# Design review: a minibinder for a bacterial tetratricopeptide repeat protein

The target is a bacterial tetratricopeptide repeat protein.

Target sequence: MHIWTLTNWKKYYNLEEKSHRTGLRLKFDTDVDPEVRRAIKEFCKWLRREYFFPIRVPIYVKTLYKIKAMDGELVYGTFFGPFERNVEPYIRISTGHYYDTVQKNGKDNALGCYLVTIAHELTHYFQWINDIKLTRIGYERQATAYSGYIIDEYKETREHP

Starting binder sequence: SKAEFEAIAEEAIQILEPLAAKGNKEAEELIRVLLNVGDDPDDGDPLSVDNDPKKLYGFLKRFDNEEVKEILEEAIEELEAM

Predicted complex (target, then binder):
């Protein structure tokens, strides 16, 4: 079963009570490159049409080169799921390496990497909200697999990111 | 500069996230403020986290941790220089 469509989160939320916010939100630093901003906005517009986000999850799109995750590792994206399910989670992704990646791999590949990163972190969101139980390595392997699956679906809707 | 504030804020978040992961409400609130300083409010949603930068000043007296206080003071200095 596609874990982005699981409904185990219903044990935490009664949507009719309107006690919390829902949906996928984007928050951009002011200096994020316009093409990065466009590609991410279009992808997330598609994600909102295809999937439901039971508790609000903002994605903070930062201009930093890398982000320091909770374990101290420098990464391009990270998901933070609070202890309590009624507290909003968040995602942070970096974009400061965009121009370097464009020079090395071309624009489409550089833009695609951010979409893969977003899909990866959103898989952690769905793991968290649905109480999926895996090993530490298992969570990452699942997130990698779903990032590929989601991006393959998105690619069928367009010629480039 | 704004870029310098954002870098300092990320450093603070790294320290705060372990506390928030254990349910520390002050850490959860401070992270939300740091991430949203200067942003527009979320559509006037009454459950939205307030992004008023003046809230940072209040956190100086709410935390005992000297490392958090030092980084927060540095973040405030950058914000005031803007």
């Amino acid at each position: 079963m596609h874990i982005w469509t699981l409904t185990n989160w219903k044990k935490y939320y009664n949507l009719e009570e309107k006690s919390h916010r829902t949906g996928l939100r984007l928050k951009f630093d002011t200096d994020v490159d316009p093409e990065v901003r466009r590609a991410i906005k279009e992808f997330c517009k598609w994600l909102r049409r295809e999937y439901f986000f039971p508790i609000r999850v903002p994605i903070y799109v930062k201009t930093l080169y890398k982000i320091k995750a909770m374990d101290g590792e420098l990464v391009y994206g990270t998901f933070f799921g609070p202890f309590e399910r009624n507290v909003e989670p968040y995602i942070r992704i970096s974009t400061g390496h965009y121009y370097d990646t464009v020079q090395k791999n071309g624009k489409d590949n550089a833009l695609g990497c951010y979409l893969v990163t977003i899909a990866h972190e959103l898989t952690h969101y769905f793991q968290w909200i649905n109480d999926i139980k895996l090993t530490r390595i298992g969570y990452e392997r699942q997130a990698t697999a779903y990032s590929g699956y989601i991006i393959d679906e998105y690619k069928e809707t367009r010629e480039h990111p | 500069s704004k870029a310098e504030f954002e870098a300092i804020a990320e450093e603070a978040i790294q320290i705060l996230e372990p506390l928030a992961a254990k349910g520390n409400k002050e850490a959860e609130e401070l992270i939300r403020v740091l991430l949203n300083v200067g942003d527009d409010p979320d559509d006037g949603d009454p459950l939205s986290v307030d992004n008023d930068p003046k809230k940072l000043y209040g956190f100086l007296k709410r935390f005992d941790n000297e490392e958090v206080k030092e980084i927060l003071e540095e973040a405030i200095e950058e914000l005031e220089a803007m």

All structures here are predictions, and each effect on binding is computed from the modelled interface rather than measured.

## E6D

E6D is computed to be favorable relative to the starting design. In the binder's first helix, E6 sits near the like charge of target D29. The shorter aspartate keeps that neighbor but adds a salt bridge to target K62 and rests against L64. Nearby, binder K2 pairs with target D29, though it also approaches K62, and binder E10 hydrogen-bonds to the backbone of target K68. The benefit may be spread along this stretch of helix. E6D enters the baseline.

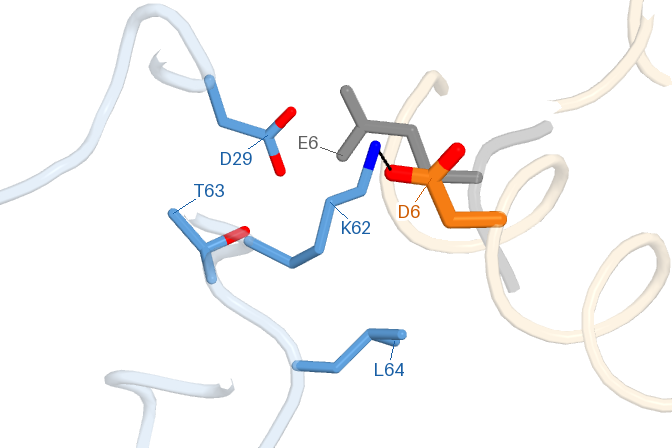
E6D beside target D29, K62 and L64, with the old side chain in gray, the new one in orange and target residues in blue. Here and below, any dashes link polar atoms that lie close in one sampled model; the discussion ignores those that don't recur across predictions.

## E17M

The E17M variant is a poorer predicted binder than the baseline. In the first helix, E17 lies against target M70 and F80, while its carboxylate hydrogen-bonds to target Y90 and pairs with R92. Methionine touches M70, F80 and Y90 but can make neither polar interaction, which probably explains the decline. The baseline keeps E17.

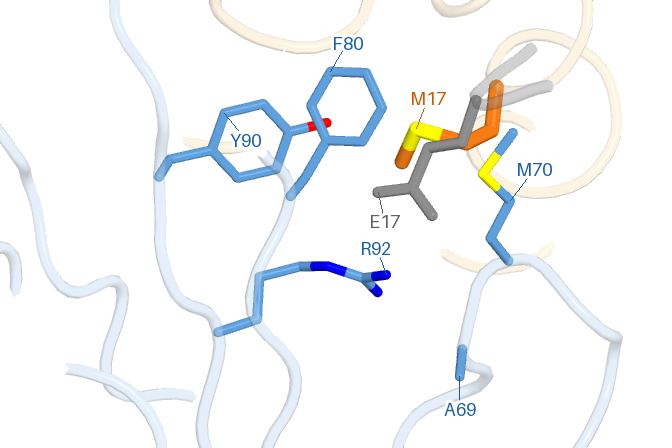
E17M among target M70, F80, Y90 and R92.

## N36I

With N36I, the design is expected to be a weaker binder. N36, in the second helix, hydrogen-bonds to target K27 and Y60, whereas isoleucine only grazes Y60. The salt bridge from binder D6 to target K62 also disappears. On this baseline, the cost may come from the lost polar contacts, a local shift in fit, or both. The change is dropped.

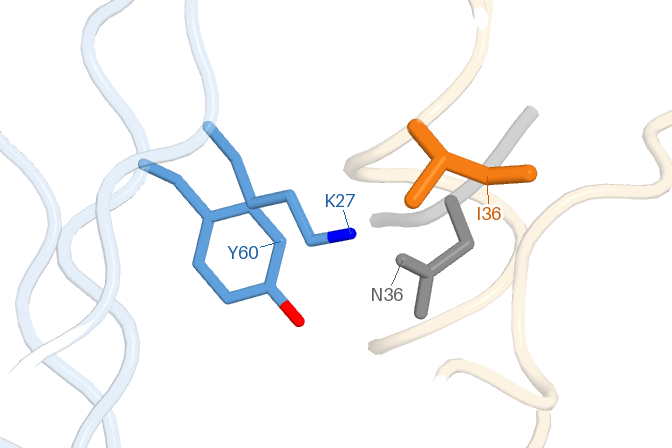
N36I next to target K27 and Y60.

## D6E/E17R

D6E/E17R is computed to be strongly unfavorable, and the variant cannot be placed reliably on the target. D6E undoes the earlier favorable change, while E17R puts a positive charge where glutamate pairs with target R92. Repulsion is a plausible cause, but the effects of the two changes cannot be separated. Neither is kept.

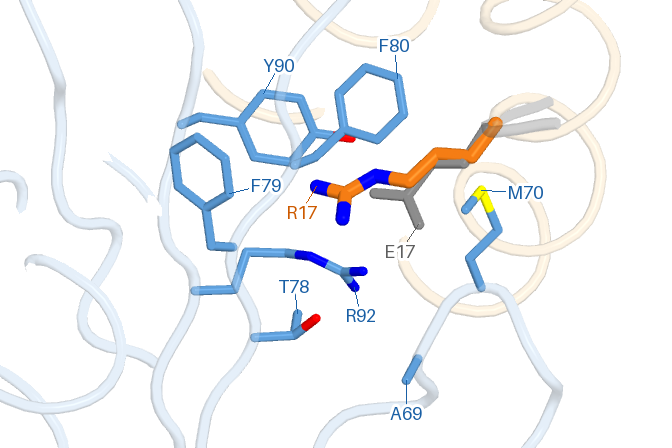
E17R, with the variant laid onto the baseline pose, near target M70, F80, Y90 and R92.

## D39S

D39S gives a much better predicted binder. In the loop after the second helix, D39 forms a salt bridge with target K27, while serine only brushes target F28, D29, T30 and K62. The gains appear in its neighbors: binder G38 now hydrogen-bonds through its backbone to target T30, and binder D42 takes over the pairing with K27. A small neutral residue seems to let the loop settle more closely. Although binder D6 loses its bridge to target K62, D39S joins E6D in the baseline.

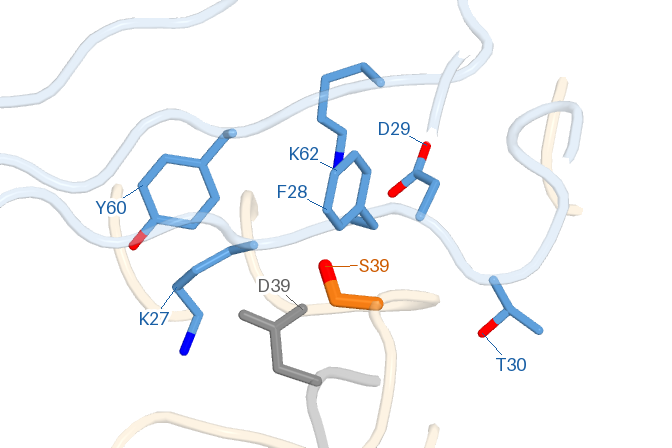
D39S with target K27, F28, D29, T30 and K62.

## D40S

D40S is computed to be unfavorable. Loop residue D40 makes a main-chain hydrogen bond with target F28 and a salt bridge with target R37, and serine keeps only a faint contact with F28. Binder D42 also loses its bridges to target R25 and K27, suggesting that D40 holds the surrounding loop in position. The aspartate stays.

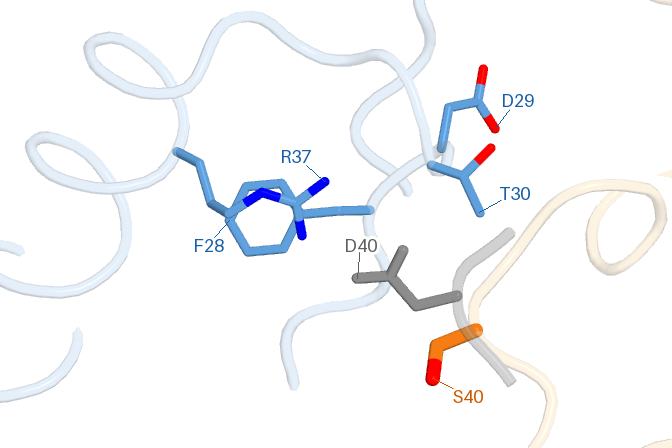
D40S beside target F28, T30 and R37.

## E17R/S39E

The E17R/S39E variant is expected to be a far weaker binder, with no dependable pose from which to read contacts. Arginine again reverses the charge facing target R92, and glutamate returns an acid to the loop position where removing one helped. Either could contribute, and the baseline is unchanged.

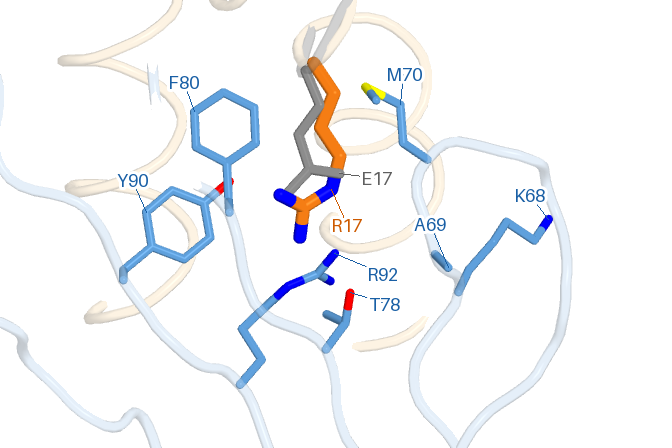
E17R in this variant, superimposed on the baseline pose, with target M70, F80, Y90 and R92.

## E17F/E28F

E17F/E28F makes a much poorer predicted binder. In the second helix, E28 hardly reaches target P82 and V87, while phenylalanine sits against both and against Y90. At binder position 17, the ring keeps contact with target M70 and F80 but gives up the bonds to Y90 and R92. Binder R32 also loses its hydrogen bond to the backbone of target E88. The added packing apparently cannot offset the losses, though neither change is tested alone. Both are discarded.

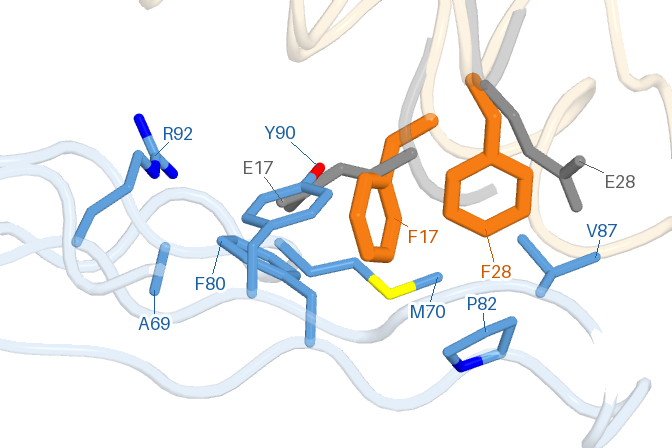
E17F/E28F among target M70, F80, P82, V87, Y90 and R92.

## N36F

N36F is computed to be roughly neutral. On the current baseline, N36 hydrogen-bonds to target K27, and phenylalanine finds no lasting contact. Elsewhere, binder A21 gains a main-chain hydrogen bond with target F83, which may compensate. The asparagine therefore looks dispensable here. N36I was made on a different baseline, and the contacts do not clearly explain why the two outcomes differ. N36 remains.

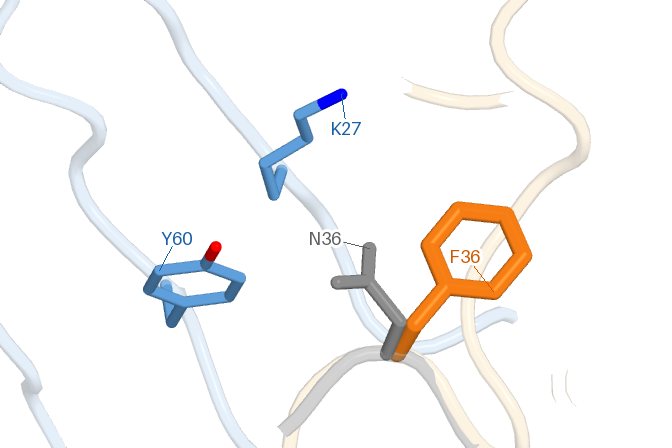
N36F next to target K27 and Y60.

## E17M/D40H

A far weaker binder is expected from E17M/D40H, and its placement on the target is uncertain. The pair removes the acid facing target R92 and the acid facing target R37. Each position has already suffered from a single change, so the helix and loop may be losing their anchors together. Neither change is carried forward.

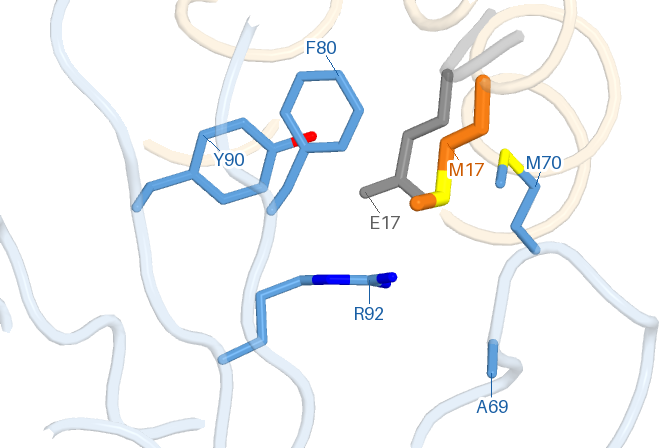
E17M in this variant, with target M70, F80, Y90 and R92.

## A21Q/E28M

The A21Q/E28M variant is a better predicted binder. Late in the first helix, A21 touches only target F80. Glutamine extends to M70 and F83 as well, and its backbone hydrogen-bonds to that of F83. In the second helix, methionine trades the glancing contacts of E28 for packing against target F80 and Y90. Binder K22 also meets target F83, while binder K25 loses its salt bridge to target E84. Fuller coverage of this aromatic patch is the likely benefit, though neither change can be credited alone. Both enter the baseline.

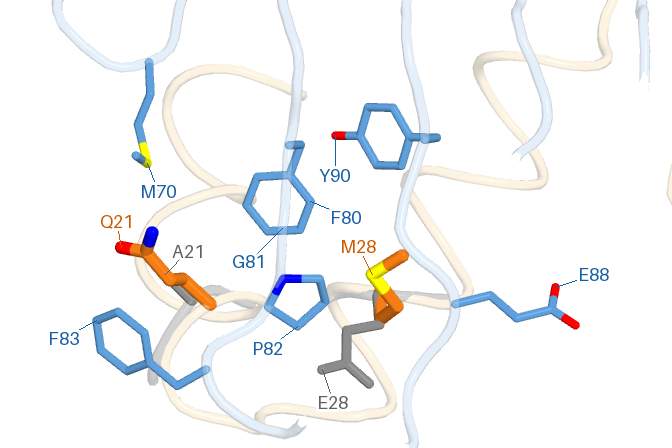
A21Q/E28M with target M70, F80, F83 and Y90.

## E17L

E17L is computed to be highly unfavorable. Leucine preserves the contacts with target M70 and F80 but has no polar group for Y90 or R92. Binder Q14 and P18 also lose touch with M70, and binder K22 with target F83. This suggests that the glutamate helps position the first helix as a whole, and it is retained.

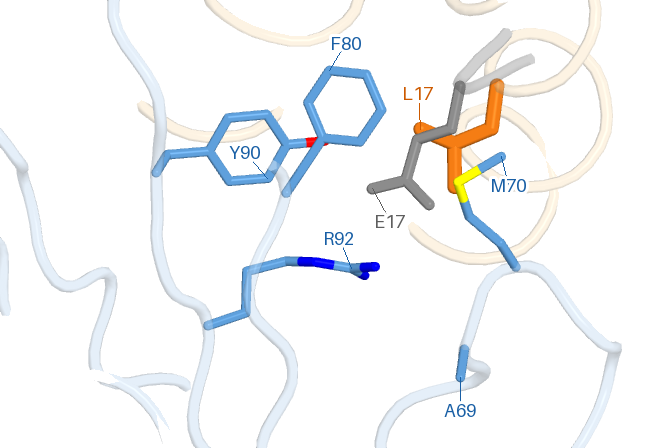
E17L among target M70, F80, Y90 and R92.

## L35W

With L35W, the design becomes a much poorer predicted binder. L35, in the second helix, nestles against target Y60, Y90 and R92, and its backbone hydrogen-bonds to target K62. Tryptophan touches all of these but loses the hydrogen bond. Binder E10 also leaves target L64, and binder R32 loses its bond to target E88. The bulky indole probably disturbs the seating of both helices, so the new contacts elsewhere do not make up the difference. Leucine stays.

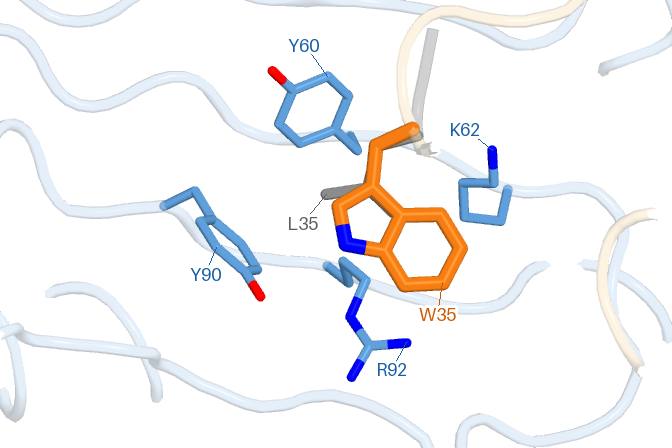
L35W beside target Y60, K62, Y90 and R92.

## E17V

The E17V variant is expected to be a much weaker binder. Valine still meets target M70 and F80, but the bonds to Y90 and R92 are gone. Binder Q21 loses its main-chain bond to target F83, and binder P18 and K22 lose their packing. Valine's low helix propensity may add to the cost, but the missing carboxylate is common to every replacement tried here. The change is not kept.

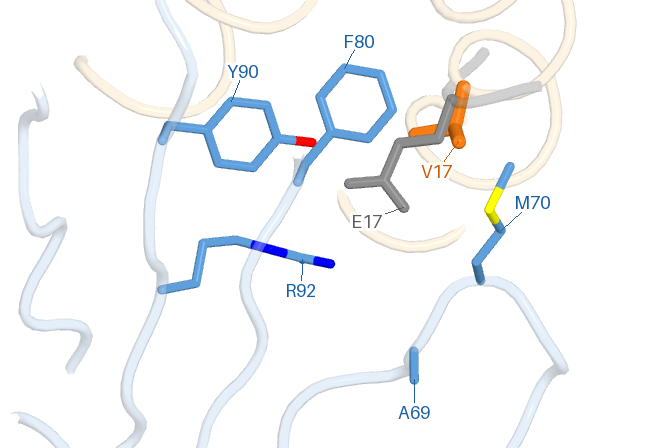
E17V among target M70, F80, Y90 and R92.

## E10Y

E10Y is computed to be strongly unfavorable. In the first helix, E10 lies along target L64 and I67, hydrogen-bonds to the backbone of target K68 and forms a salt bridge with R92. Tyrosine retains only the nonpolar contacts. As at binder position 17, packing seems a poor substitute for an acid near R92, and E10 remains in the baseline.

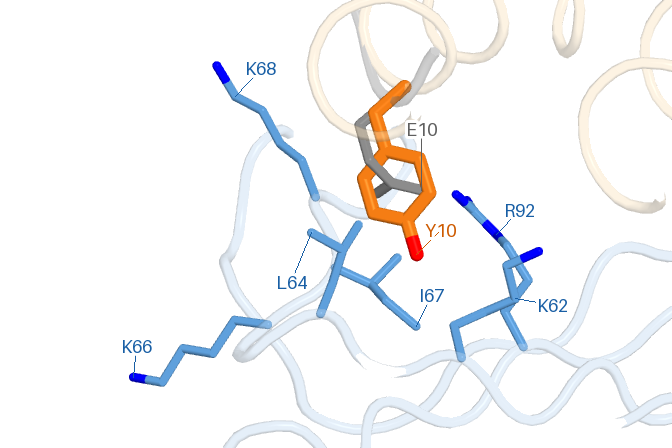
E10Y with target L64, I67, K68 and R92.

## A9L

A9L yields a poorer predicted binder. A9, in the first helix, has no persistent target contact, and leucine merely skims target K62. Some contacts appear elsewhere, but binder Q14, K22 and D43 lose theirs with target M70, F83 and R25, respectively. The larger side chain may shift the binder, though the local contacts give no clear cause. Alanine is kept.

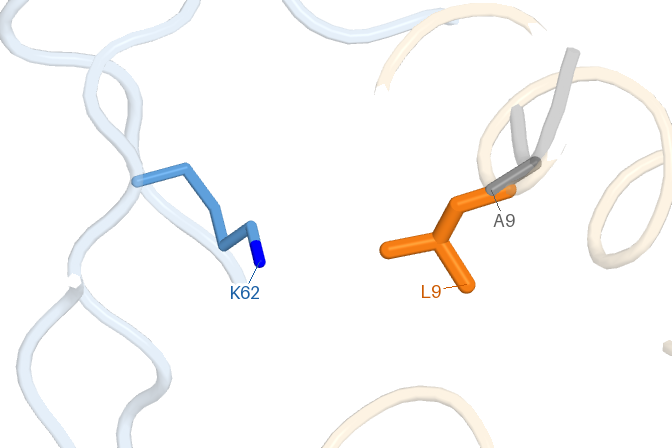
A9L near target K62.

## E6D/A21Q/E28M/D39S

The best design in the series carries E6D/A21Q/E28M/D39S. It is expected to be a much stronger binder than the starting design, and its interface is predicted with confidence.

Final binder sequence: SKAEFDAIAEEAIQILEPLAQKGNKEAMELIRVLLNVGSDPDDGDPLSVDNDPKKLYGFLKRFDNEEVKEILEEAIEELEAM

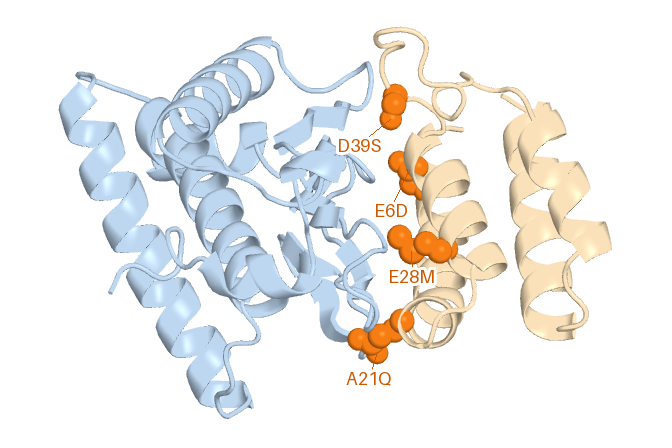
The whole final complex, with the target in pale blue, the binder in pale orange and the side chains that differ from the start as orange spheres.

## What the predictions favor

The predictions favor glutamates at binder positions 10 and 17, where they combine packing and hydrogen bonding with salt bridges to target R92. Around target M70, F80, F83 and Y90, they favor longer uncharged side chains, with binder Q21 and M28 supported as a pair. Leucine suits position 35, and aspartate is preferred to glutamate at position 6. Position 36 is less settled, with asparagine a reasonable default.

In the binder's loop, the favored arrangement is a small neutral residue at position 39 beside an aspartate at 40. With these, the backbone bonds to target F28 and T30, while the loop's acids meet target R25, K27 and R37.

The changes to avoid are replacing the acids at binder positions 10, 17 and 40, and adding bulk at 9 or 35. On this target, the predictions support extra packing when it leaves those polar anchors intact.